Editing a minibinder against a glycine cleavage system H protein

The target is the glycine cleavage system H protein from Desulfuromonadales: MEIPEELLYTEEHLWLLVEGDTATIGVSEYLQEDLEELTSVELPQTGDLLELGSPMATAESINTLFDFYAPLTGEVLEINDALEDSPEWLHHSPYEDGWLLRMKIEVSAELEDLLESDDYQDFIDGF

The starting design is a helical minibinder of 89 residues: SEEIEEVERELRELKERYQREFRRLFRRLVEEIGSEEAYEEFMRDPKNLPRILDTTLTREQREKLYRLMRRYWRQKKKLKRRLRRLRRR

Backbone model:
């Protein structure tokens, strides 16, 4: 399983690419088997204000809902519109085409709680 | 090199202390919901931990564990940065 070193991670399997005061958010490869056979992905809207820990996105398969909660506080700058027609990108291309959204980082202190790649690896290994 | 060895010792001690605290808290949480089997499953194969967290505990219970983990990660990050600086010398 790939865990890109340049990304940050959460315990709920989101990855974040931090570039200046913005973050691109997606779902790590760890969930790829759980995200097979998705029928839809629901995203927030550009301009929405996310609060840390609030509901952010939902992925749905025939019998399962996957809830994703905001890893940071800030405004949604862009969403991946391709996921409406191609939810399978979450599974097939988690780190490239399968991103969820980009947001502004309004509370930089929240970055301190995110996991670097080696810490995320330790977490998923059960340390 | 003596300073490097001291930081490496501190990292090991931090990890050991964290593991004890985590196991104690995790066991208590699964006992609250009557799922001692979840604790045994974790001890048998720790790689099951993320799945057990997602499928067995409530989000409120997971957040208690996440706060403990985040405290550990912050302390570990500080020591890792110090180690990197010492190794550049």
């Amino acid at each position: 399983m790939e865990i890109p070193e340049e990304l940050l991670y959460t315990e709920e399997h989101l990855w974040l690419l931090v570039e200046g005061d913005t973050a691109t958010i997606g779902v790590s490869e760890y969930l790829q088997e759980d995200l097979e056979e998705l029928t839809s992905v629901e995203l927030p809207q550009t301009g929405d204000l996310l609060e840390l820990g609030s509901p952010m996105a939902t992925a749905e398969s025939i019998n399962t809902l996957f809830d994703f909660y905001a890893p940071l506080t800030g405004e949604v700058l862009e969403i991946n519109d391709a996921l409406e027609d191609s939810p399978e990108w979450l599974h097939h291309s988690p780190y490239e085409d399968g991103w969820l959204l980009r947001m502004k980082i309004e509370v930089s202190a929240e970055l301190e709680d995110l996991l670097e790649s080696d810490d995320y690896q330790d977490f998923i290994d059960g340390f | 090199s003596e300073e490097i060895e001291e930081v490496e010792r501190e990292l090991r001690e931090l990890k050991e202390r964290y593991q004890r605290e985590f196991r104690r808290l995790f066991r208590r949480l699964v006992e609250e919901i009557g799922s001692e089997e979840a604790y045994e499953e974790f001890m048998r194969d720790p790689k099951n931990l993320p799945r057990i967290l997602d499928t067995t505990l409530t989000r409120e219970q997971r957040e208690k564990l996440y706060r403990l983990m985040r405290r550990y990660w912050r302390q570990k990050k500080k020591l890792k940065r110090r180690l990197r600086r010492l190794r550049r010398r």

The site on the target combines acidic residues, including Glu11, Glu12, Asp113, Asp118, Asp119 and Asp122, with the nonpolar Leu115, Phe123, Ile124 and terminal Phe127. All structures and binding changes here are computed predictions, not measurements. Each variant edits the working design, the best binder so far, and its edits carry forward only if it does better. Edited residues belong to the binder, and the partners they touch belong to the target.

Q: Lys47 rests against target Asp125, and Tyr66 against Glu11 and Glu12. What happens if we change lysine 47 to glutamate and tyrosine 66 to tryptophan?

A: The variant underperforms badly in silico and has no reliable bound structure. Charge repulsion near Asp125 or the larger ring could be responsible.

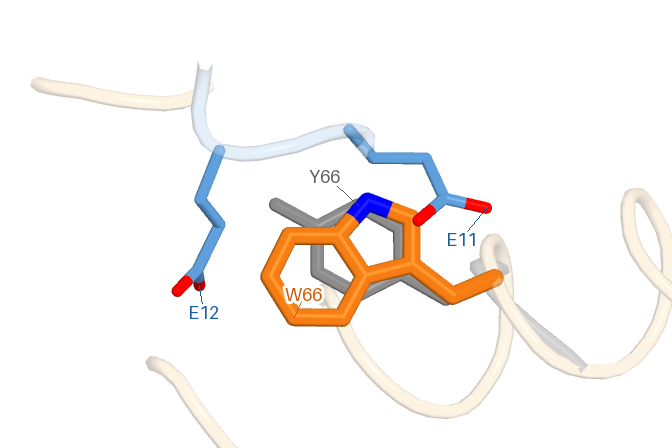
Tyrosine 66 to tryptophan, overlaid on the earlier pose, with the old side chain gray, the new one orange, and target Glu11 and Glu12 blue. Dashes in these pictures mark polar contacts in a single prediction; the text counts only contacts that most of the models share.

Q: Neither Leu11 nor Phe42 touches the target steadily. What about leucine 11 to methionine with phenylalanine 42 to tyrosine?

A: This is expected to be a much stronger binder, and it becomes the working design. Tyr42 lies against target Gly126 and hydrogen bonds to its backbone, while Met11 makes no steady contact. The added hydroxyl is a plausible cause, though the edits are not tested separately.

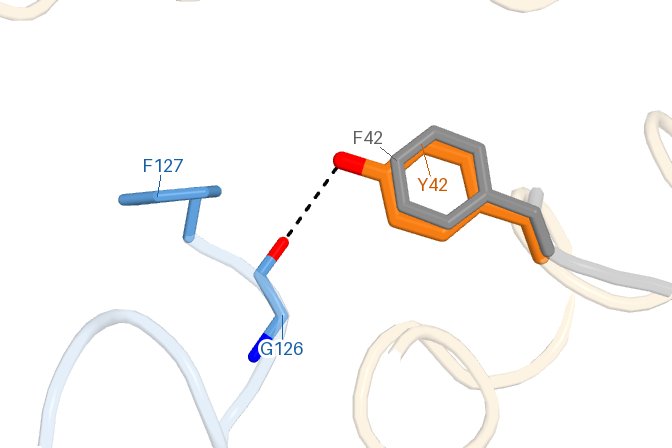
Phenylalanine 42 to tyrosine, with target Gly126 and Phe127.

Q: Arg59 touches target Tyr69, while Arg70 forms a salt bridge with Glu11 and touches Asp113. How do arginine 59 to tyrosine and arginine 70 to leucine fare?

A: Predicted affinity is about the same. Of those contacts only the one with Asp113 survives, but a new salt bridge from binder Lys15 to target Asp122 may compensate.

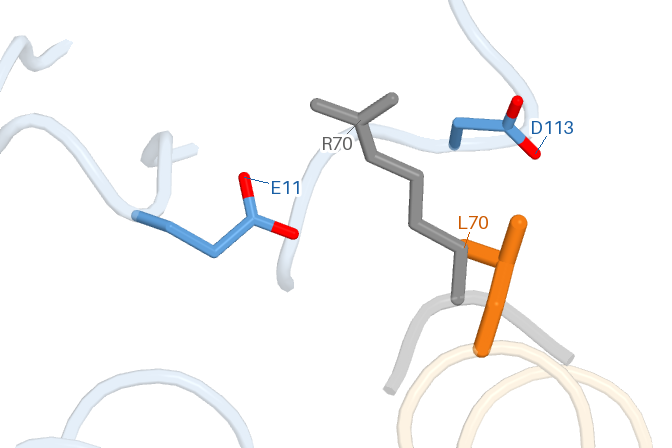
Arginine 70 to leucine, with target Glu11 and Asp113.

Q: Leu53 sits against target Phe123, and Lys76 pairs with Asp119 and Asp122. What follows from leucine 53 to glutamate and lysine 76 to glutamate?

A: The edits are expected to reduce affinity sharply, and no dependable pose emerges. Both look costly: one puts charge against a nonpolar ring, the other an acid among acids.

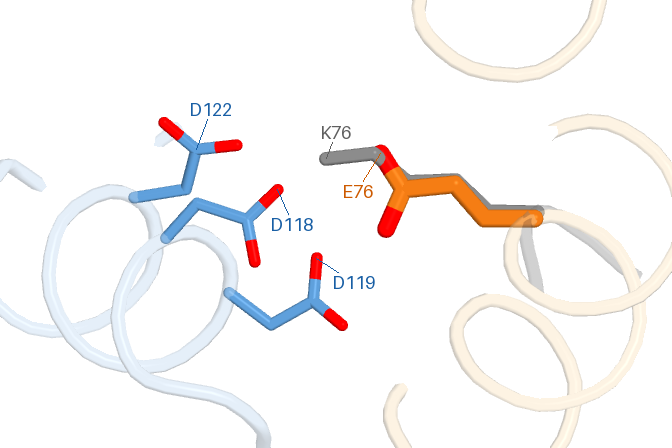
Lysine 76 to glutamate, overlaid on the earlier pose, with target Asp118, Asp119 and Asp122.

Q: Pro46 touches target Gly126, and Arg74 pairs with Asp113. What do you expect of proline 46 to arginine and arginine 74 to lysine?

A: The variant roughly ties in silico. Arg46 adds contact and a backbone hydrogen bond with Phe127, and Lys74 keeps the salt bridge. Binder Lys77 loses its hydrogen bond to target Glu112, perhaps cancelling the gain.

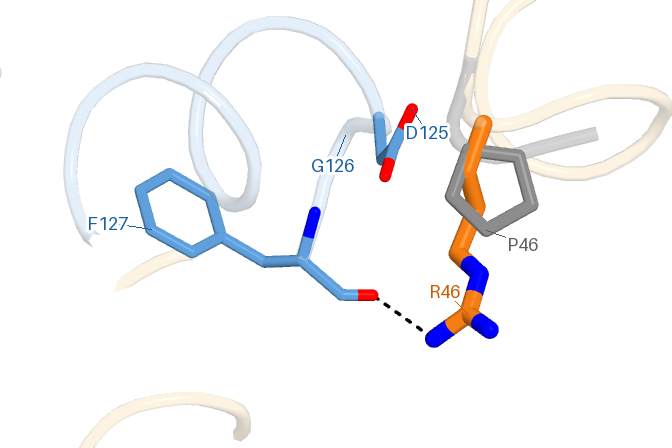
Proline 46 to arginine, with target Asp125, Gly126 and Phe127.

Q: Leu49 lies against target Gly126 and Phe127. Suppose we combine leucine 49 to phenylalanine with arginine 74 to leucine, at the partner of Asp113?

A: We get a weaker predicted binder. Phe49 touches Phe123 and Phe127, but Leu74 has no steady partner, and binder Tyr42 shifts its hydrogen bond from Gly126 to Phe127. The lost salt bridge or this rearrangement may explain it.

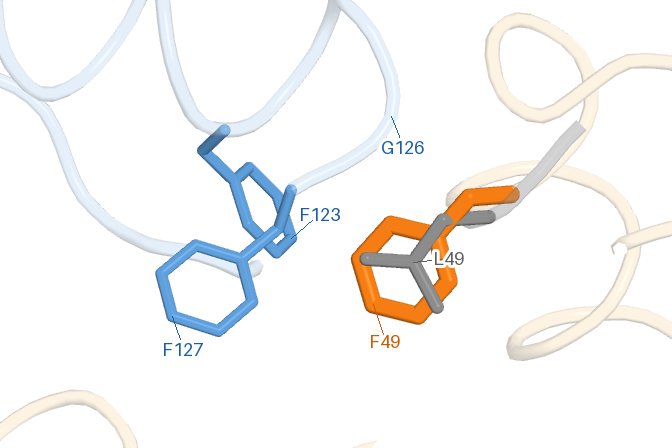
Leucine 49 to phenylalanine, with target Phe123, Gly126 and Phe127.

Q: Pro46 and Lys47 touch target Gly126 and Asp125, Lys76 pairs with Asp119 and Asp122, and Lys77 hydrogen bonds to the Glu112 backbone. What of proline 46 to leucine, lysine 47 to phenylalanine, lysine 76 to glutamine and lysine 77 to tryptophan?

A: Expected affinity falls steeply, and the binder cannot be placed reliably. Removing three positive charges probably weakens attraction to this acidic surface.

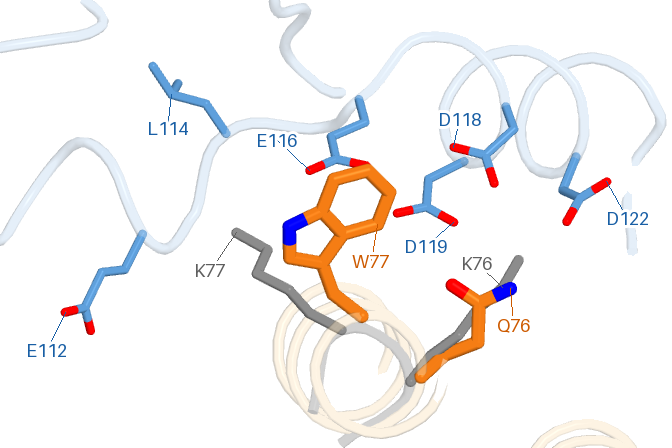
Lysine 77 to tryptophan and lysine 76 to glutamine, overlaid on the earlier pose, with target Glu112, Asp119 and Asp122.

Q: Lys64 has no steady partner, while Met69 touches target Phe123 and Phe127. How about lysine 64 to glutamate and methionine 69 to leucine?

A: The variant outperforms in silico and becomes the working design. Leu69 keeps both contacts, and Glu64 makes no steady one. Binder Lys15 and Gln19 now reach Phe127 as Tyr18 and Leu49 withdraw from it, and Lys15 takes over Asp122 from Lys76. Branched leucine may seat the rings differently, but neither edit can be credited alone.

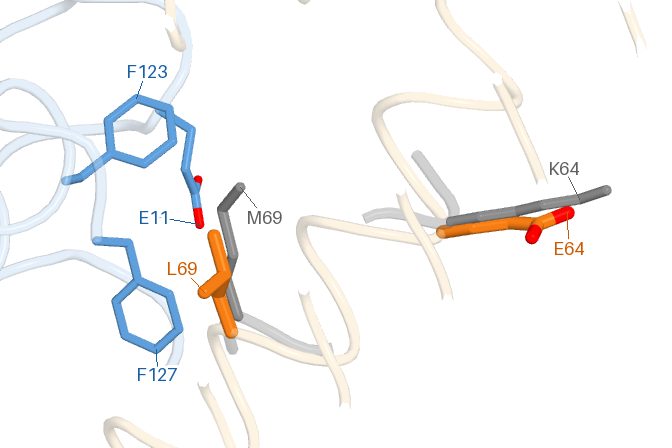
Methionine 69 to leucine and lysine 64 to glutamate, with target Glu11, Phe123 and Phe127.

Q: Lys47 touches target Asp125, and Trp73 spans Glu11, Leu115, Asp119 and Phe123. What comes of lysine 47 to phenylalanine and tryptophan 73 to lysine?

A: This is expected to be a far weaker binder, with no trustworthy pose. Lysine suits the nearby acids but probably cannot replace a broad ring against Leu115. Losing Lys47 may also matter.

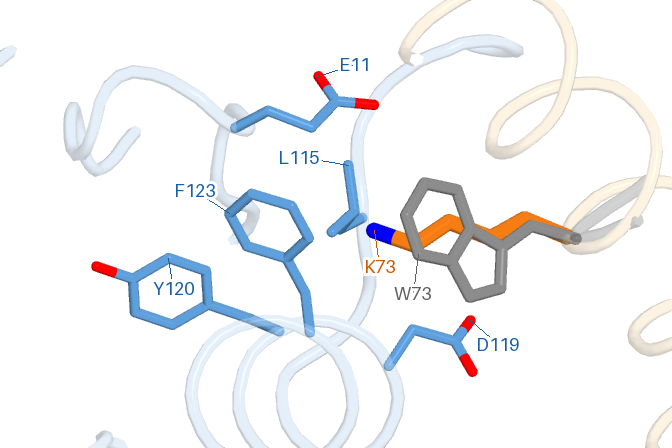
Tryptophan 73 to lysine, overlaid on the earlier pose, with target Glu11, Leu115, Asp119 and Phe123.

Q: With those same four partners around Trp73, what about tryptophan 73 to phenylalanine, plus aspartate 45 to glutamate at a loop position without steady contact?

A: Little changes in silico, so the working design stays. Phe73 keeps only target Leu115 and Asp119, and Glu45 gains no partner. A smaller ring appears sufficient.

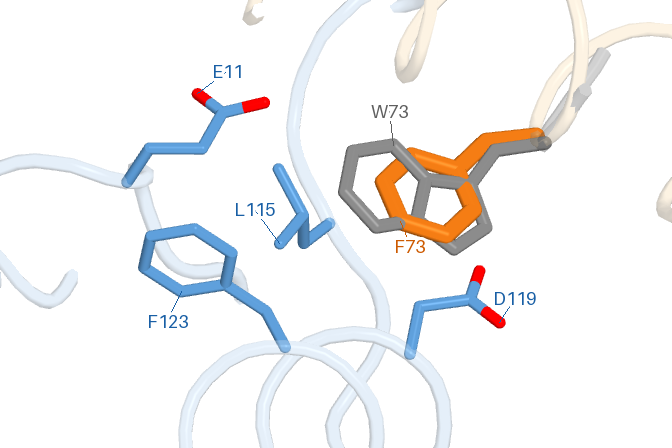
Tryptophan 73 to phenylalanine, with target Glu11, Leu115, Asp119 and Phe123.

Q: Gln19 touches target Phe127 and hydrogen bonds to its backbone, while Pro46 touches Gly126. What do glutamine 19 to methionine and proline 46 to leucine do?

A: They leave expected affinity about level. Both positions keep their neighbours, though the hydrogen bond goes. Renewed contacts from binder Leu49 and Lys76 may offset that and the losses at Lys15 and Phe22.

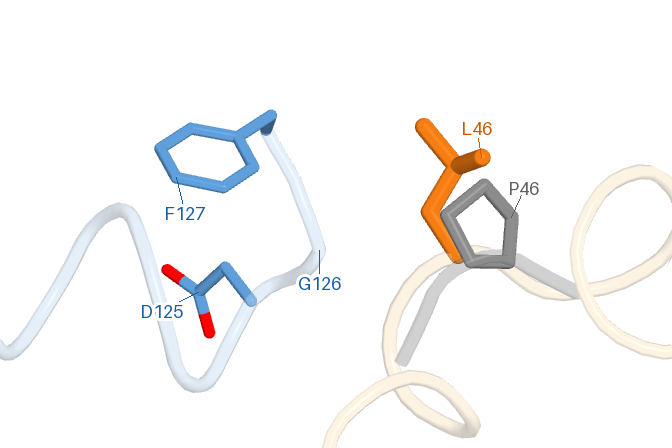
Proline 46 to leucine, with target Asp125, Gly126 and Phe127.

Q: Return to Gln19, on target Phe127, and Trp73, on the patch around Leu115. How do glutamine 19 to lysine and tryptophan 73 to arginine compare?

A: They are expected to reduce affinity greatly. Arg73 keeps Leu115 and Asp119, pairs with Glu11 and hydrogen bonds to the Asp113 backbone. However, binder Arg70 loses its own bridge to Glu11, and Lys19 lacks the hydrogen bond to Phe127. New polar contacts may be a poor trade for aromatic packing.

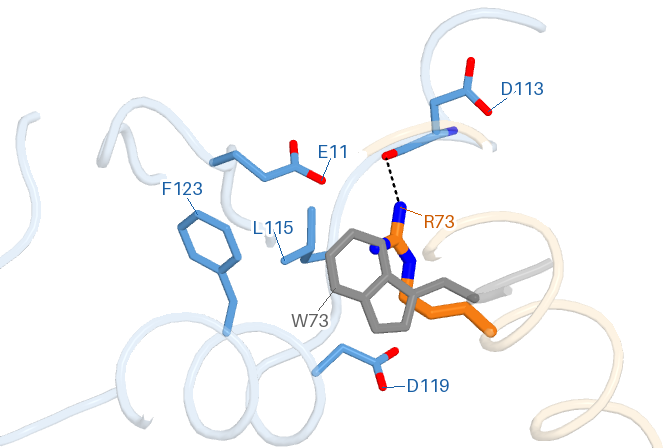
Tryptophan 73 to arginine, with target Glu11, Asp113, Leu115 and Asp119.

Q: Tyr18 grazes target Phe127, and Tyr42 hydrogen bonds to Gly126. What happens with tyrosine 18 to phenylalanine and tyrosine 42 to glutamate?

A: The variant underperforms heavily in silico, and its placement is uncertain. Position 42 is the likelier cause, since glutamate has neither the ring nor a hydroxyl to donate a hydrogen bond.

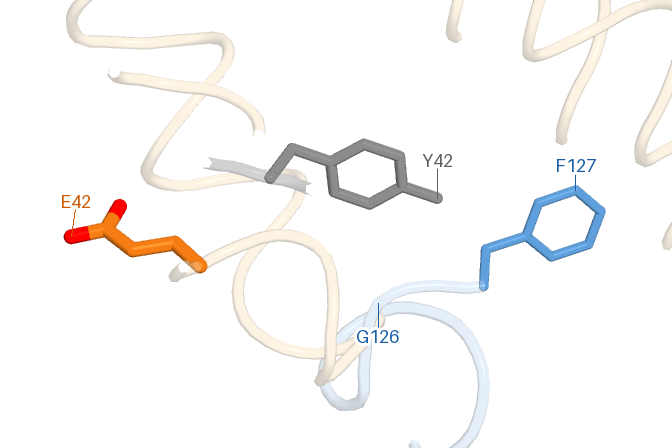
Tyrosine 42 to glutamate, overlaid on the earlier pose, with target Gly126 and Phe127.

Q: Leu49 now touches target Phe123 and Gly126, while Arg59 touches Tyr69 and hydrogen bonds to the Gly53 backbone. What about leucine 49 to isoleucine and arginine 59 to glutamine?

A: A much weaker binder is predicted. Ile49 loses Phe123, Gln59 has no steady partner, and binder Gln19 and Tyr42 lose their hydrogen bonds. Replacing Arg59 was tolerated earlier, which points tentatively to isoleucine's different branching.

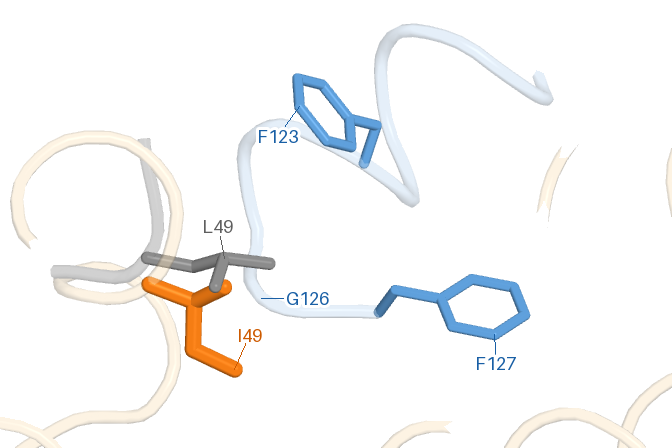
Leucine 49 to isoleucine, with target Phe123, Gly126 and Phe127.

Q: Arg23 brushes target Phe127, Tyr42 holds Gly126, Arg62 pairs with Glu12, and Leu69 touches Phe123 and Phe127. What follows from arginine 23 to glutamine, tyrosine 42 to serine, arginine 62 to lysine and leucine 69 to phenylalanine?

A: In silico, the variant underperforms by a wide margin. The pose shifts, Ser42 and Lys62 lose their partners, and Gln23 hydrogen bonds to Phe127. Phe69 leaves Phe127 and touches Glu11, Leu115, Asp122 and Phe123. Serine may be too short, and phenylalanine too bulky, for the earlier fit.

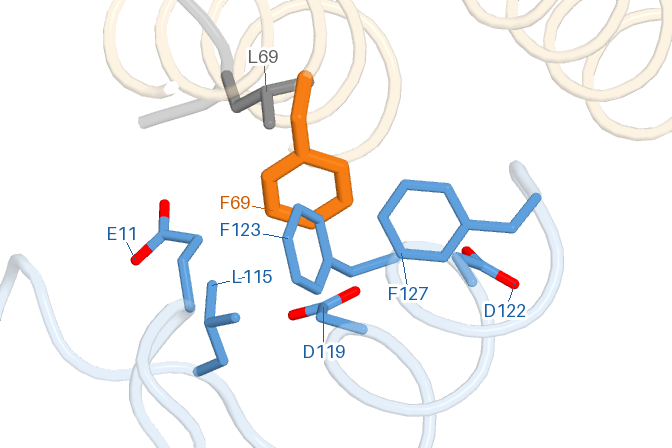
Leucine 69 to phenylalanine, with target Glu11, Leu115, Asp122, Phe123 and Phe127.

Q: Gln19 and, faintly, Arg23 meet target Phe127, Leu49 touches Phe123 and Gly126, and Pro50 touches Tyr30 and Ile124. What of glutamine 19 to isoleucine, arginine 23 to glutamine, leucine 49 to valine and proline 50 to lysine?

A: Predicted affinity drops sharply, without a credible bound structure. Shortening position 49 and putting a long, charged chain at 50 may spoil the nonpolar packing, though no edit is isolated.

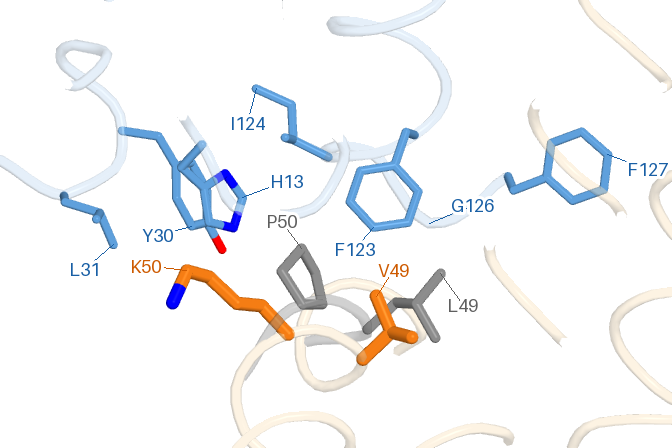
Proline 50 to lysine and leucine 49 to valine, overlaid on the earlier pose, with target Tyr30, Phe123, Ile124 and Gly126.

Q: Arg51 grazes target Tyr30, Glu63 and Arg71 lack steady partners, and Trp73 covers the Leu115 patch. How do arginine 51 to lysine, glutamate 63 to methionine, arginine 71 to lysine and tryptophan 73 to phenylalanine fare?

A: Together they are expected to enhance affinity, giving a new working design. Phe73 touches Leu115 and Asp119, Met63 brushes Glu12, and the lysines add no contacts. Binder Arg59 replaces Arg62 in pairing with Glu12. Since Phe73 brought no evident gain before, removing a negative charge near target Glu12 is a plausible but unproven explanation.

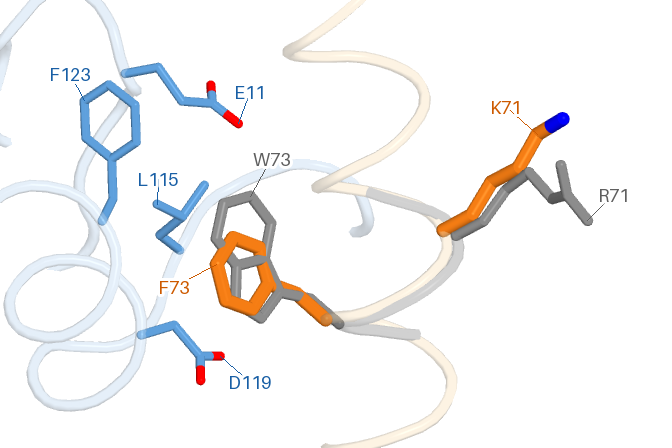
Tryptophan 73 to phenylalanine and arginine 71 to lysine, with target Glu11, Leu115, Asp119 and Phe123.

Q: Pro50 touches target Tyr30, Phe123 and Ile124, Tyr66 touches Glu11 and Phe123, Tyr72 meets Phe127, and Lys76 pairs with Asp118, Asp119 and Asp122. What about proline 50 to aspartate, tyrosine 66 to isoleucine, tyrosine 72 to methionine and lysine 76 to valine?

A: This is expected to be a far weaker binder. The pose moves and every edited position loses steady contact, probably because ring packing and charge pairing are removed together.

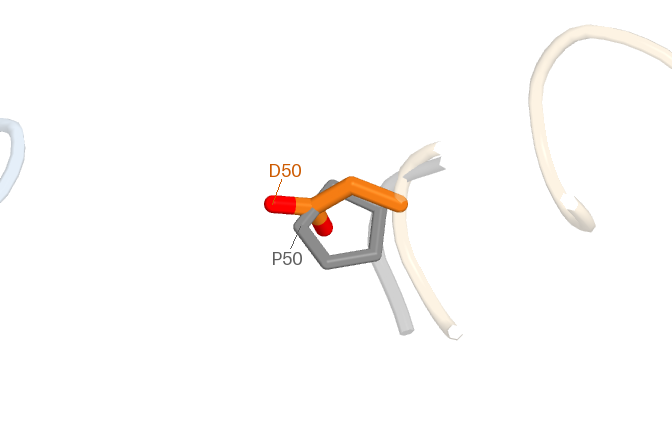
Proline 50 to aspartate, with the old binder laid onto the new pose and no target residue close enough to draw.

Q: Lys15 touches target Phe127, Arg70 and Arg74 pair with Glu11 and Asp113, and Phe73 touches Leu115 and Asp119. What comes of lysine 15 to phenylalanine, arginine 70 to glutamate, phenylalanine 73 to tryptophan and arginine 74 to leucine?

A: The variant underperforms severely in silico, with no settled pose. Tryptophan served at 73 before, so lost positive charge and an acid facing Glu11 are likelier causes.

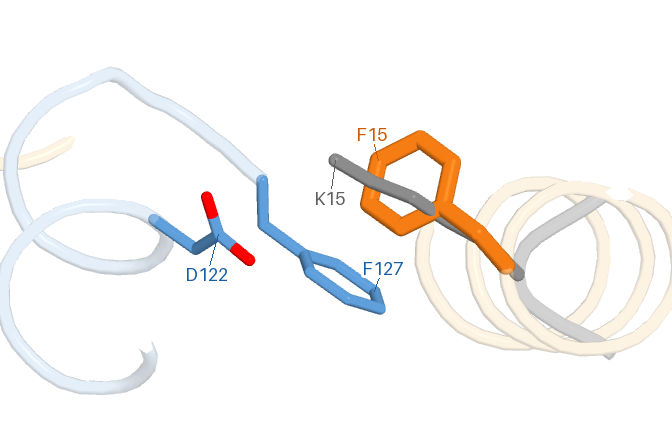
Lysine 15 to phenylalanine, overlaid on the earlier pose, with target Asp122 and Phe127.

The best design overall is the last working design: SEEIEEVEREMRELKERYQREFRRLFRRLVEEIGSEEAYEEYMRDPKNLPKILDTTLTREQRMELYRLLRKYFRQKKKLKRRLRRLRRR

It carries Met11, Tyr42, Lys51, Met63, Glu64, Leu69, Lys71 and Phe73. It is expected to be a much stronger binder than the start, and its interface is predicted with confidence.

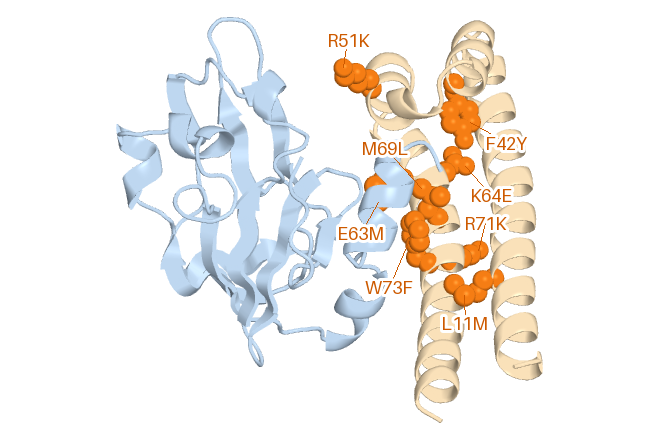
The final complex, with the target pale blue, the binder pale orange, and side chains that differ from the start as orange spheres.

So what does this target want? The predictions favor a fitted nonpolar surface around its Phe123 and Phe127, built from binder Phe22, Leu49, Pro50, Leu53, Tyr66, Leu69 and Tyr72. They favor tyrosine at binder position 42, hydrogen bonding to the target's Gly126 backbone, and an aromatic ring at 73 against target Leu115. Around this core they favor positive side chains facing the target's acids, especially at binder positions 74 and 76, while position 46 is more forgiving. Judging from edits made in combination, they disfavor acids at binder positions 47, 70 and 76, charge at 50, 53 or 73, reshaping Leu49, and giving up Tyr42.